The target is a HicA family toxin of a type II toxin-antitoxin system from Nitrospinota.

Target sequence: MVNFEKTLASMKKNPQGWRIEDVQRMADQESIKWRQGKGSHCLFDFGETILSIPAKRPIKPFYIKQFVKLLETRG

Starting nanobody, numbered sequentially: DVQLVESGGGLVQPGGSLRLSCAASESIFSGYRMAWYRQGPGEQRELVAVITSKGRTDYADSVKGRFTISRDNAKNMVYLLMSNLRPEDTAVYYCNRIYYGPWGQGTQVTVSS

The predicted pose of the binder on its target:
Amino acid sequence: MVNFEKTLASMKKNPQGWRIEDVQRMADQESIKWRQGKGSHCLFDFGETILSIPAKRPIKPFYIKQFVKLLETRG
Amino acid sequence: DVQLVESGGGLVQPGGSLRLSCAASESIFSGYRMAWYRQGPGEQRELVAVITSKGRTDYADSVKGRFTISRDNAKNMVYLLMSNLRPEDTAVYYCNRIYYGPWGQGTQVTVSS
Repeated sequence: MVNFEKTLASMKKNPQGWRIEDVQRMADQESIKWRQGKGSHCLFDFGETILSIPAKRPIKPFYIKQFVKLLETRG
Repeated sequence: DVQLVESGGGLVQPGGSLRLSCAASESIFSGYRMAWYRQGPGEQRELVAVITSKGRTDYADSVKGRFTISRDNAKNMVYLLMSNLRPEDTAVYYCNRIYYGPWGQGTQVTVSS
């Protein structure tokens, strides 16, 4: 339990400084498929929504906030 | 305007059981994963159990096998069934979303002989 939920809380508390590998690890824990998209973008398939995140380091907080929102409401 | 109301706490002997309830507003509850937290004397609030909107659960290692989180989506309720209680479970218990703003008053659980 604890690593996923703690990381989710940490991303929500401070969305700065995260890397694409952190997002990919969280997605794997929730069986969210992802793949390389155009350019530097990674595509995360939440079903009804696909979230495209540029893999530039660090990831802009805007994308972390969107990722957290989708995880919070995931069944 | 009260958004989270925890209840069901009390004084119980070691080995006893309690069932905590949480009434949440629809805006906090509907569609979101919900959690129980606890805060012991002089301690930080810690995550105890989580349940997703479709009922997947997970627990802190210290309570696995003894605590059960559940939810009633029709009533916007979350529950925590606590069994085989120990003195170290003594705390104020809170329900909420993961890292969300306002907290309820919590409900005190005291485990003492």

All structures and effects described here were computed, and none was confirmed by experiment.

## Mutant 1: D58N

The nanobody's D58, in CDR2, rested against target M1. Changing it to asparagine was predicted to weaken binding sharply. No reliable complex emerged, and the old contact did not explain why removing the charge cost so much.

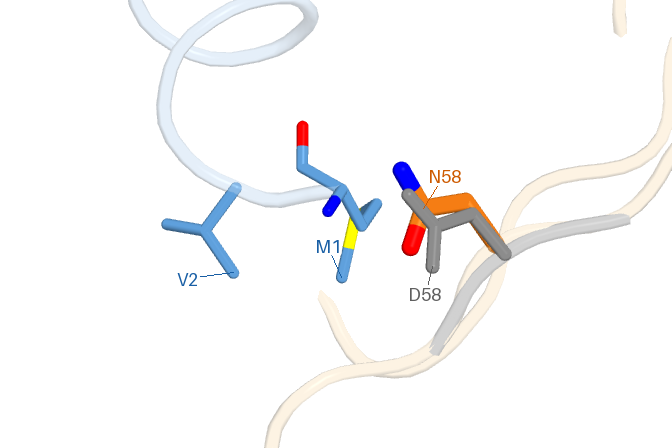
D58N overlaid on the parent's pose near target M1 and V2, with the old side chain gray, the new one orange and target residues blue. These views use one predicted model apiece and draw its polar contacts as dashes; the text counts only contacts that most of the models share.

## Mutant 2: Y32F+Y59F

Y32 in CDR1 lay against target E72 and T73, while Y59 in CDR2 grazed target M1. Removing both hydroxyls was predicted to be very harmful. The mutant could not be placed confidently, and neither mutation could be blamed individually.

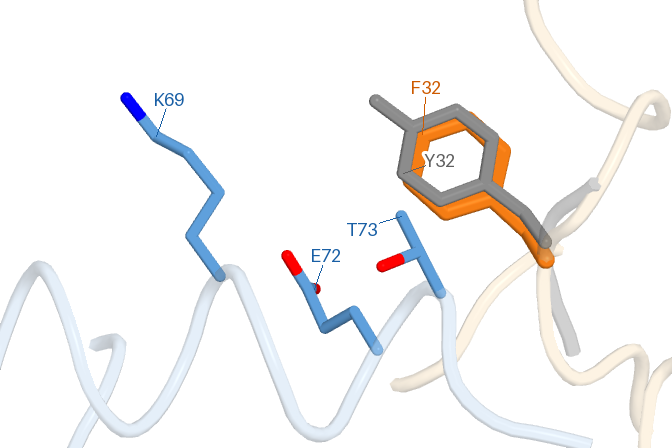
Y32F beside target K69, E72 and T73.

## Mutant 3: Y99K

In CDR3, Y99 contacted target A9, K12 and K13, with a backbone hydrogen bond to K12. The lysine mutant was predicted to bind far worse. Its pose was uncertain, but a positive charge probably sat poorly beside the target's lysines.

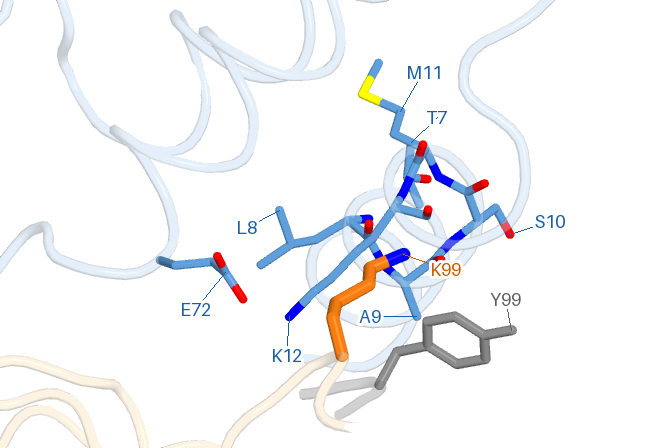
Y99K on the parent's pose, near target L8, A9 and K12.

## Mutant 4: Y100D

Y100 in CDR3 had no consistent contact with the target. Aspartate here was predicted to strengthen binding, and this mutant became the parent. D100 formed a salt bridge with target K12, which apparently outweighed the losses nearby: R97's salt bridge to target E72, I98's contact with target A9 and Y99's backbone hydrogen bond to target K12.

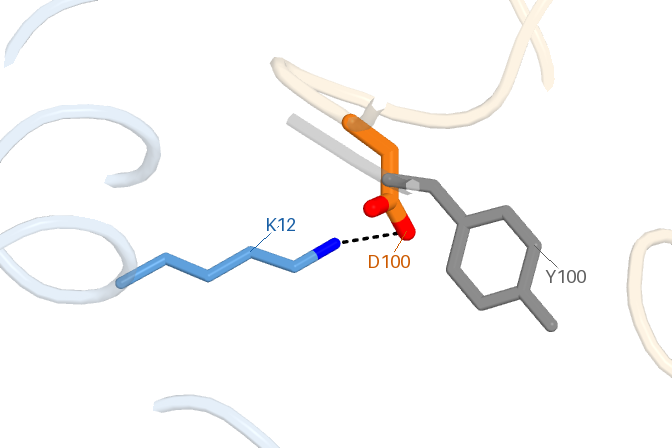
Y100D next to target K12.

## Mutant 5: Y32K+T52I

In the new parent, Y32 hydrogen-bonded to target K69 and leaned on E72 and T73. T52 in CDR2 touched target G75 and hydrogen-bonded to its backbone. The double mutation was predicted to be severely damaging, leaving no dependable pose. Isoleucine lacks threonine's hydroxyl and lysine lacks tyrosine's ring, so either loss could have contributed.

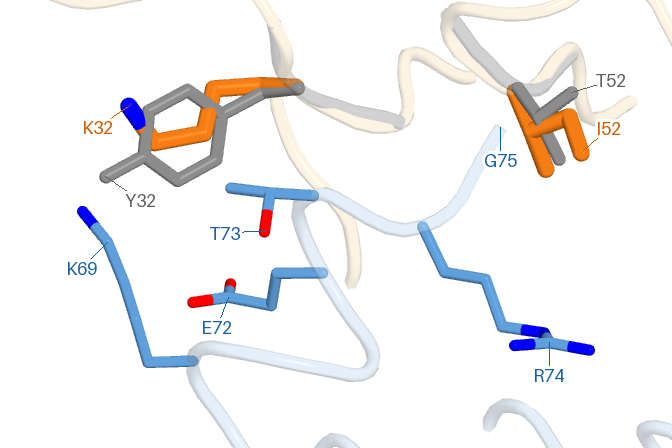
Y32K+T52I on the parent's pose, with target K69, E72, T73 and G75.

## Mutant 6: R56S+D100T

R56 in CDR2 formed a salt bridge with target E30 and a hydrogen bond to the G75 backbone, despite lying near target R74. D100 paired with target K12. Replacing both was predicted to weaken binding greatly. No convincing complex formed, plausibly because small neutral side chains could preserve neither salt bridge.

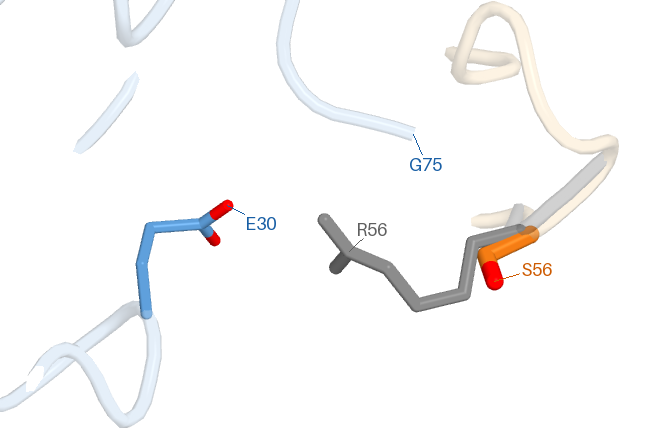
R56S on the parent's pose, near target E30 and G75.

## Mutant 7: R56T+I98H

R56 held target E30 and G75, while I98 in CDR3 sat against the target's helical E5 and L8, with a backbone hydrogen bond to K12. This mutant was predicted to bind much worse. Its placement was unresolved. Threonine probably could not reach E30, and histidine may have been too polar beside L8.

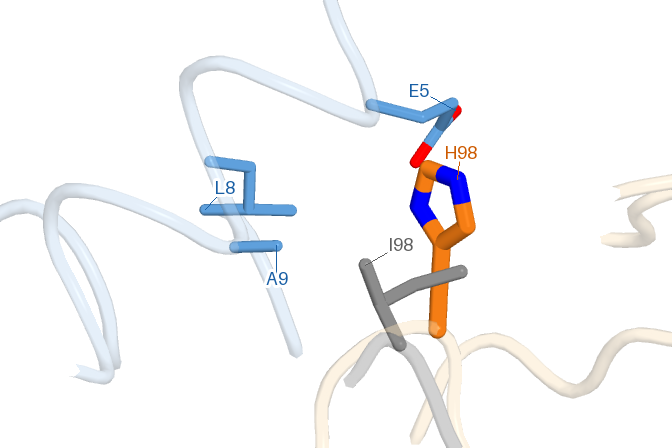
I98H on the parent's pose, against target E5, L8 and A9.

## Mutant 8: D58N+Y59F

These CDR2 mutations returned together, now alongside D100. D58 had rested on target M1, which Y59 only brushed. The pair was predicted to be advantageous and was carried forward into the parent.

N58 hydrogen-bonded to the backbone of target M1 and contacted M1 and V2, while F59 made a backbone-to-backbone hydrogen bond with M1. Framework L47 also reached target V2, and I98 regained target A9. A closer fit around the target's N-terminus probably helped. Since D58N alone had fared badly, its effect apparently depended on F59, D100 or both.

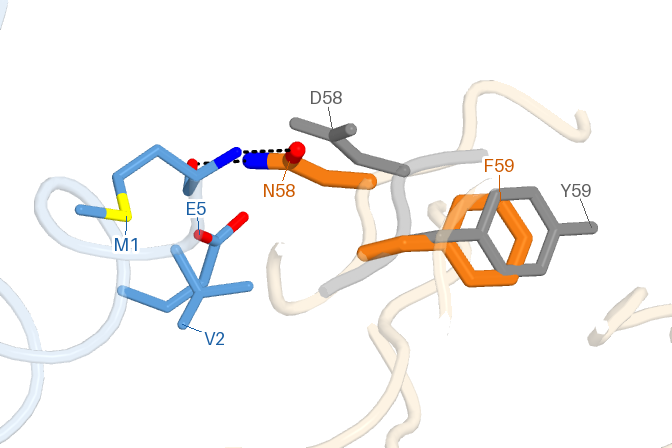
D58N+Y59F with target M1, V2 and E5.

## Mutant 9: V50P+D100S

V50 in CDR2 touched target E5, and D100 bridged to target K12 while lying near the like-charged E72. Mutating both was predicted to be highly damaging. No trustworthy pose remained. Proline may have distorted the strand, and serine could not supply the charge that paired with K12.

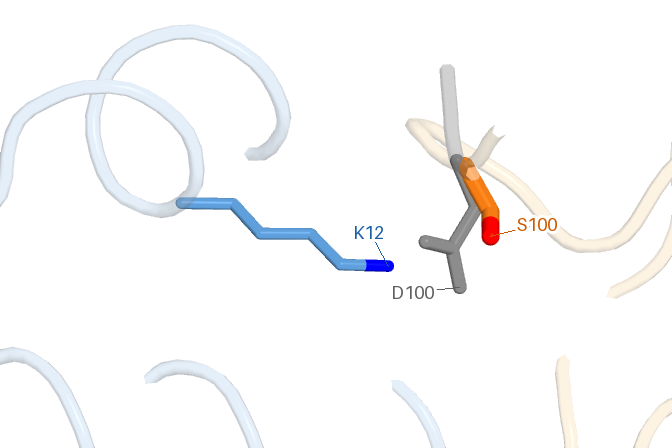
D100S on the parent's pose, beside target K12.

## Mutant 10: T52S+R56Y

T52 and R56 both hydrogen-bonded to the backbone of target G75, and R56 also paired with target E30. Binding was predicted to be far worse after these mutations. The geometry was uncertain. Serine kept a hydroxyl, making the lost arginine the likelier cause, though this pair could not establish that.

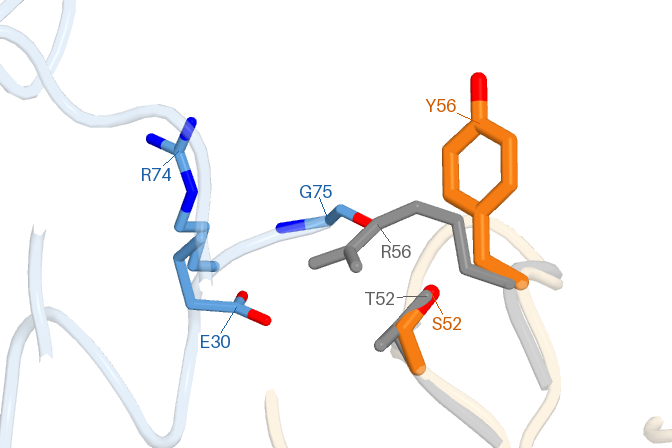
T52S+R56Y on the parent's pose, with target E30, R74 and G75.

## Mutant 11: R56K

Here R56, the partner of target E30 and G75, was changed alone, to another positive residue. The swap was predicted to weaken binding drastically. K56 merely skimmed G75, with neither the salt bridge nor the hydrogen bond. The site therefore seemed to need arginine's reach and branched guanidinium group, beyond charge alone.

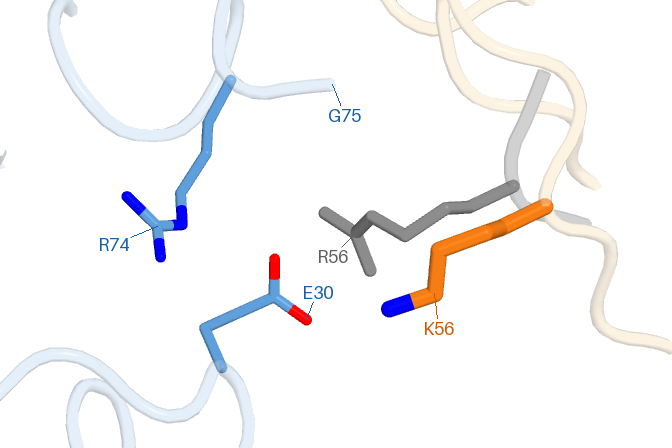
R56K near target E30, R74 and G75.

## Mutant 12: R33L

R33 in CDR1 formed salt bridges with target E5 and E30, lay against F4 and shared a backbone-to-backbone hydrogen bond with E72. Leucine was predicted to be very harmful. The nanobody had no well-defined placement, probably because a short hydrocarbon side chain could not link those acidic residues.

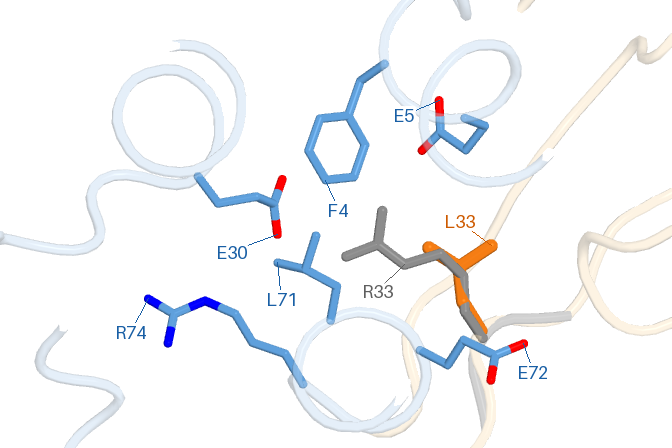
R33L on the parent's pose, among target F4, E5, E30 and E72.

## Mutant 13: I98L+Y99L

I98 contacted target E5, L8 and A9, and Y99 touched A9. With leucine at both positions, the nanobody was predicted to bind worse. L98 kept E5 and L8 and gained a backbone hydrogen bond to target K12, but lost A9. L99 touched target A9 and K13, and N58 picked up target E5. These contacts did not clearly explain the decline, though isoleucine's shape may have suited the helix better.

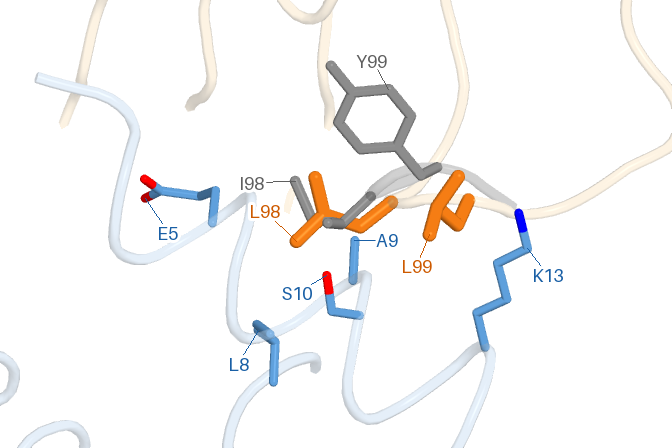
I98L+Y99L along target E5, L8, A9 and K13.

## Mutant 14: N58F+Y99F

N58 hydrogen-bonded to the target's M1 backbone and touched V2, while Y99 met target A9. Phenylalanine at both sites was predicted to be strongly damaging. No reliable pose was found. A bulky ring unable to replace N58's hydrogen bond was a plausible cause, but Y99F was not tested separately.

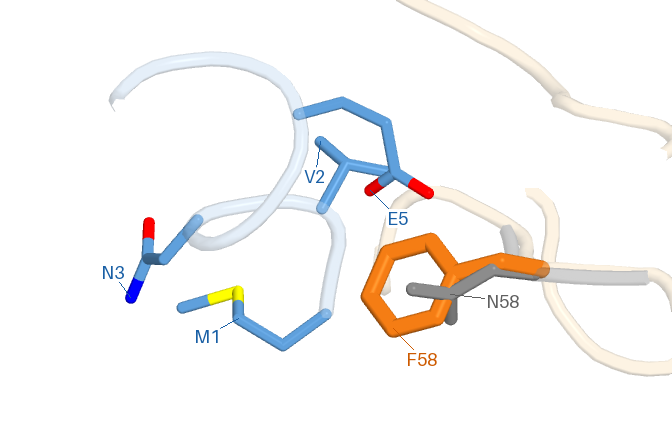
N58F on the parent's pose, near target M1, V2, N3 and E5.

## Mutant 15: D100Q

D100, the salt-bridge partner of target K12, was now mutated by itself. Glutamine was predicted to weaken binding greatly. Q100 still hydrogen-bonded to K12, suggesting that a neutral bond was a poor substitute for the charge pair. Elsewhere, R33 traded packing against target F4 for E72, L47 lost target V2, I98 lost target E5 and Y99 gained target K13.

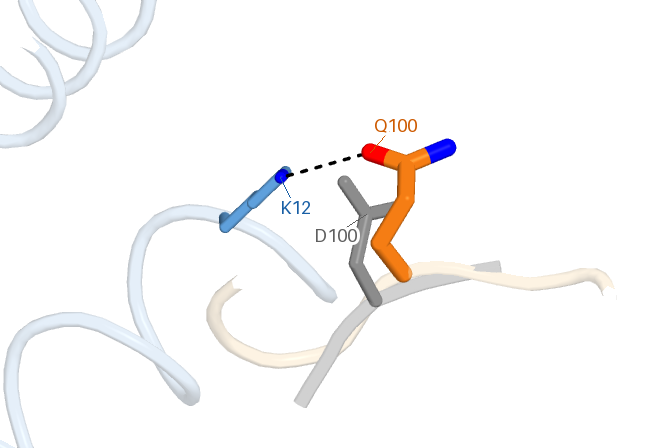
D100Q beside target K12.

## Mutant 16: F59K+Y99V

F59 bonded to target M1 through their backbones, and Y99 rested on target A9. This pair was predicted to be tolerated, with binding about unchanged, and the parent was retained. K59 kept the backbone bond and V99 still touched A9, so neither aromatic ring appeared essential.

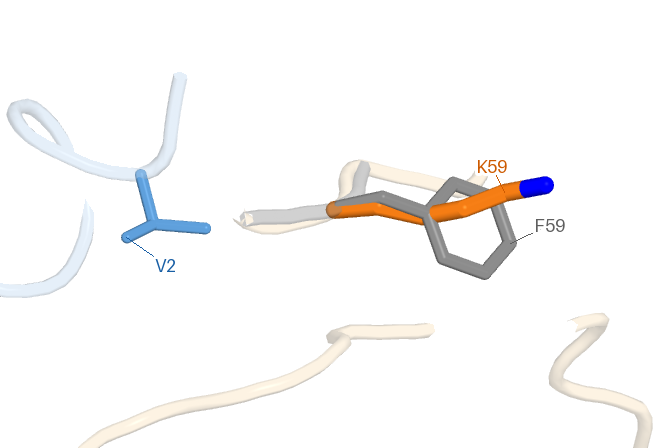
F59K near target V2.

## What this target wants from a binder

The best design was mutant 8, carrying D58N+Y59F+Y100D. It was predicted to bind far better than the starting nanobody, with moderate confidence in the modelled interface.

Final sequence: DVQLVESGGGLVQPGGSLRLSCAASESIFSGYRMAWYRQGPGEQRELVAVITSKGRTNFADSVKGRFTISRDNAKNMVYLLMSNLRPEDTAVYYCNRIYDGPWGQGTQVTVSS

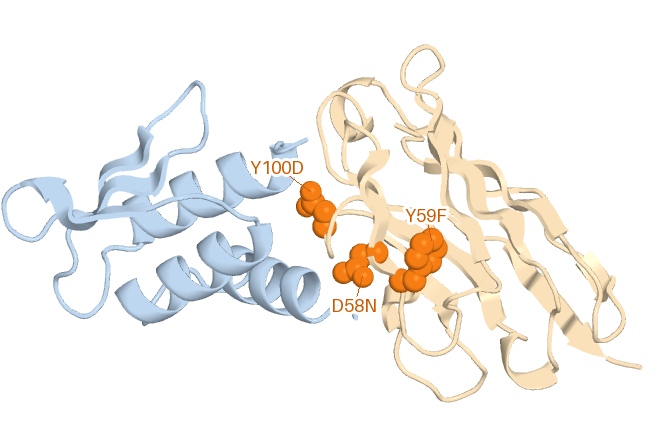
The final complex, with the target pale blue, the nanobody pale orange and the D58N+Y59F+Y100D side chains as orange spheres.

The predictions favored well-placed charges: binder R33 facing target E5 and E30, R56 reaching target E30 and G75, and D100 pairing with target K12. Single mutations supported each of these, and even lysine at 56 or glutamine at 100 fell far short.

Around those anchors, they favored N58 together with F59 at the target's N-terminus, I98 against its first helix, Y32 on its E72 and T73, V50 on its E5 and T52's hydroxyl at its terminal G75. These preferences were less certain because the support came from paired mutations. Positions 59 and 99 looked more permissive, accepting lysine and valine together.

The predictions argued against removing the anchoring charges, placing lysine at 99 beside the target's lysines, and possibly proline at 50 or a bulky ring at 58. They also cautioned against judging a mutation in only one background, since D58N was predicted to be harmful alone yet belonged to the best design.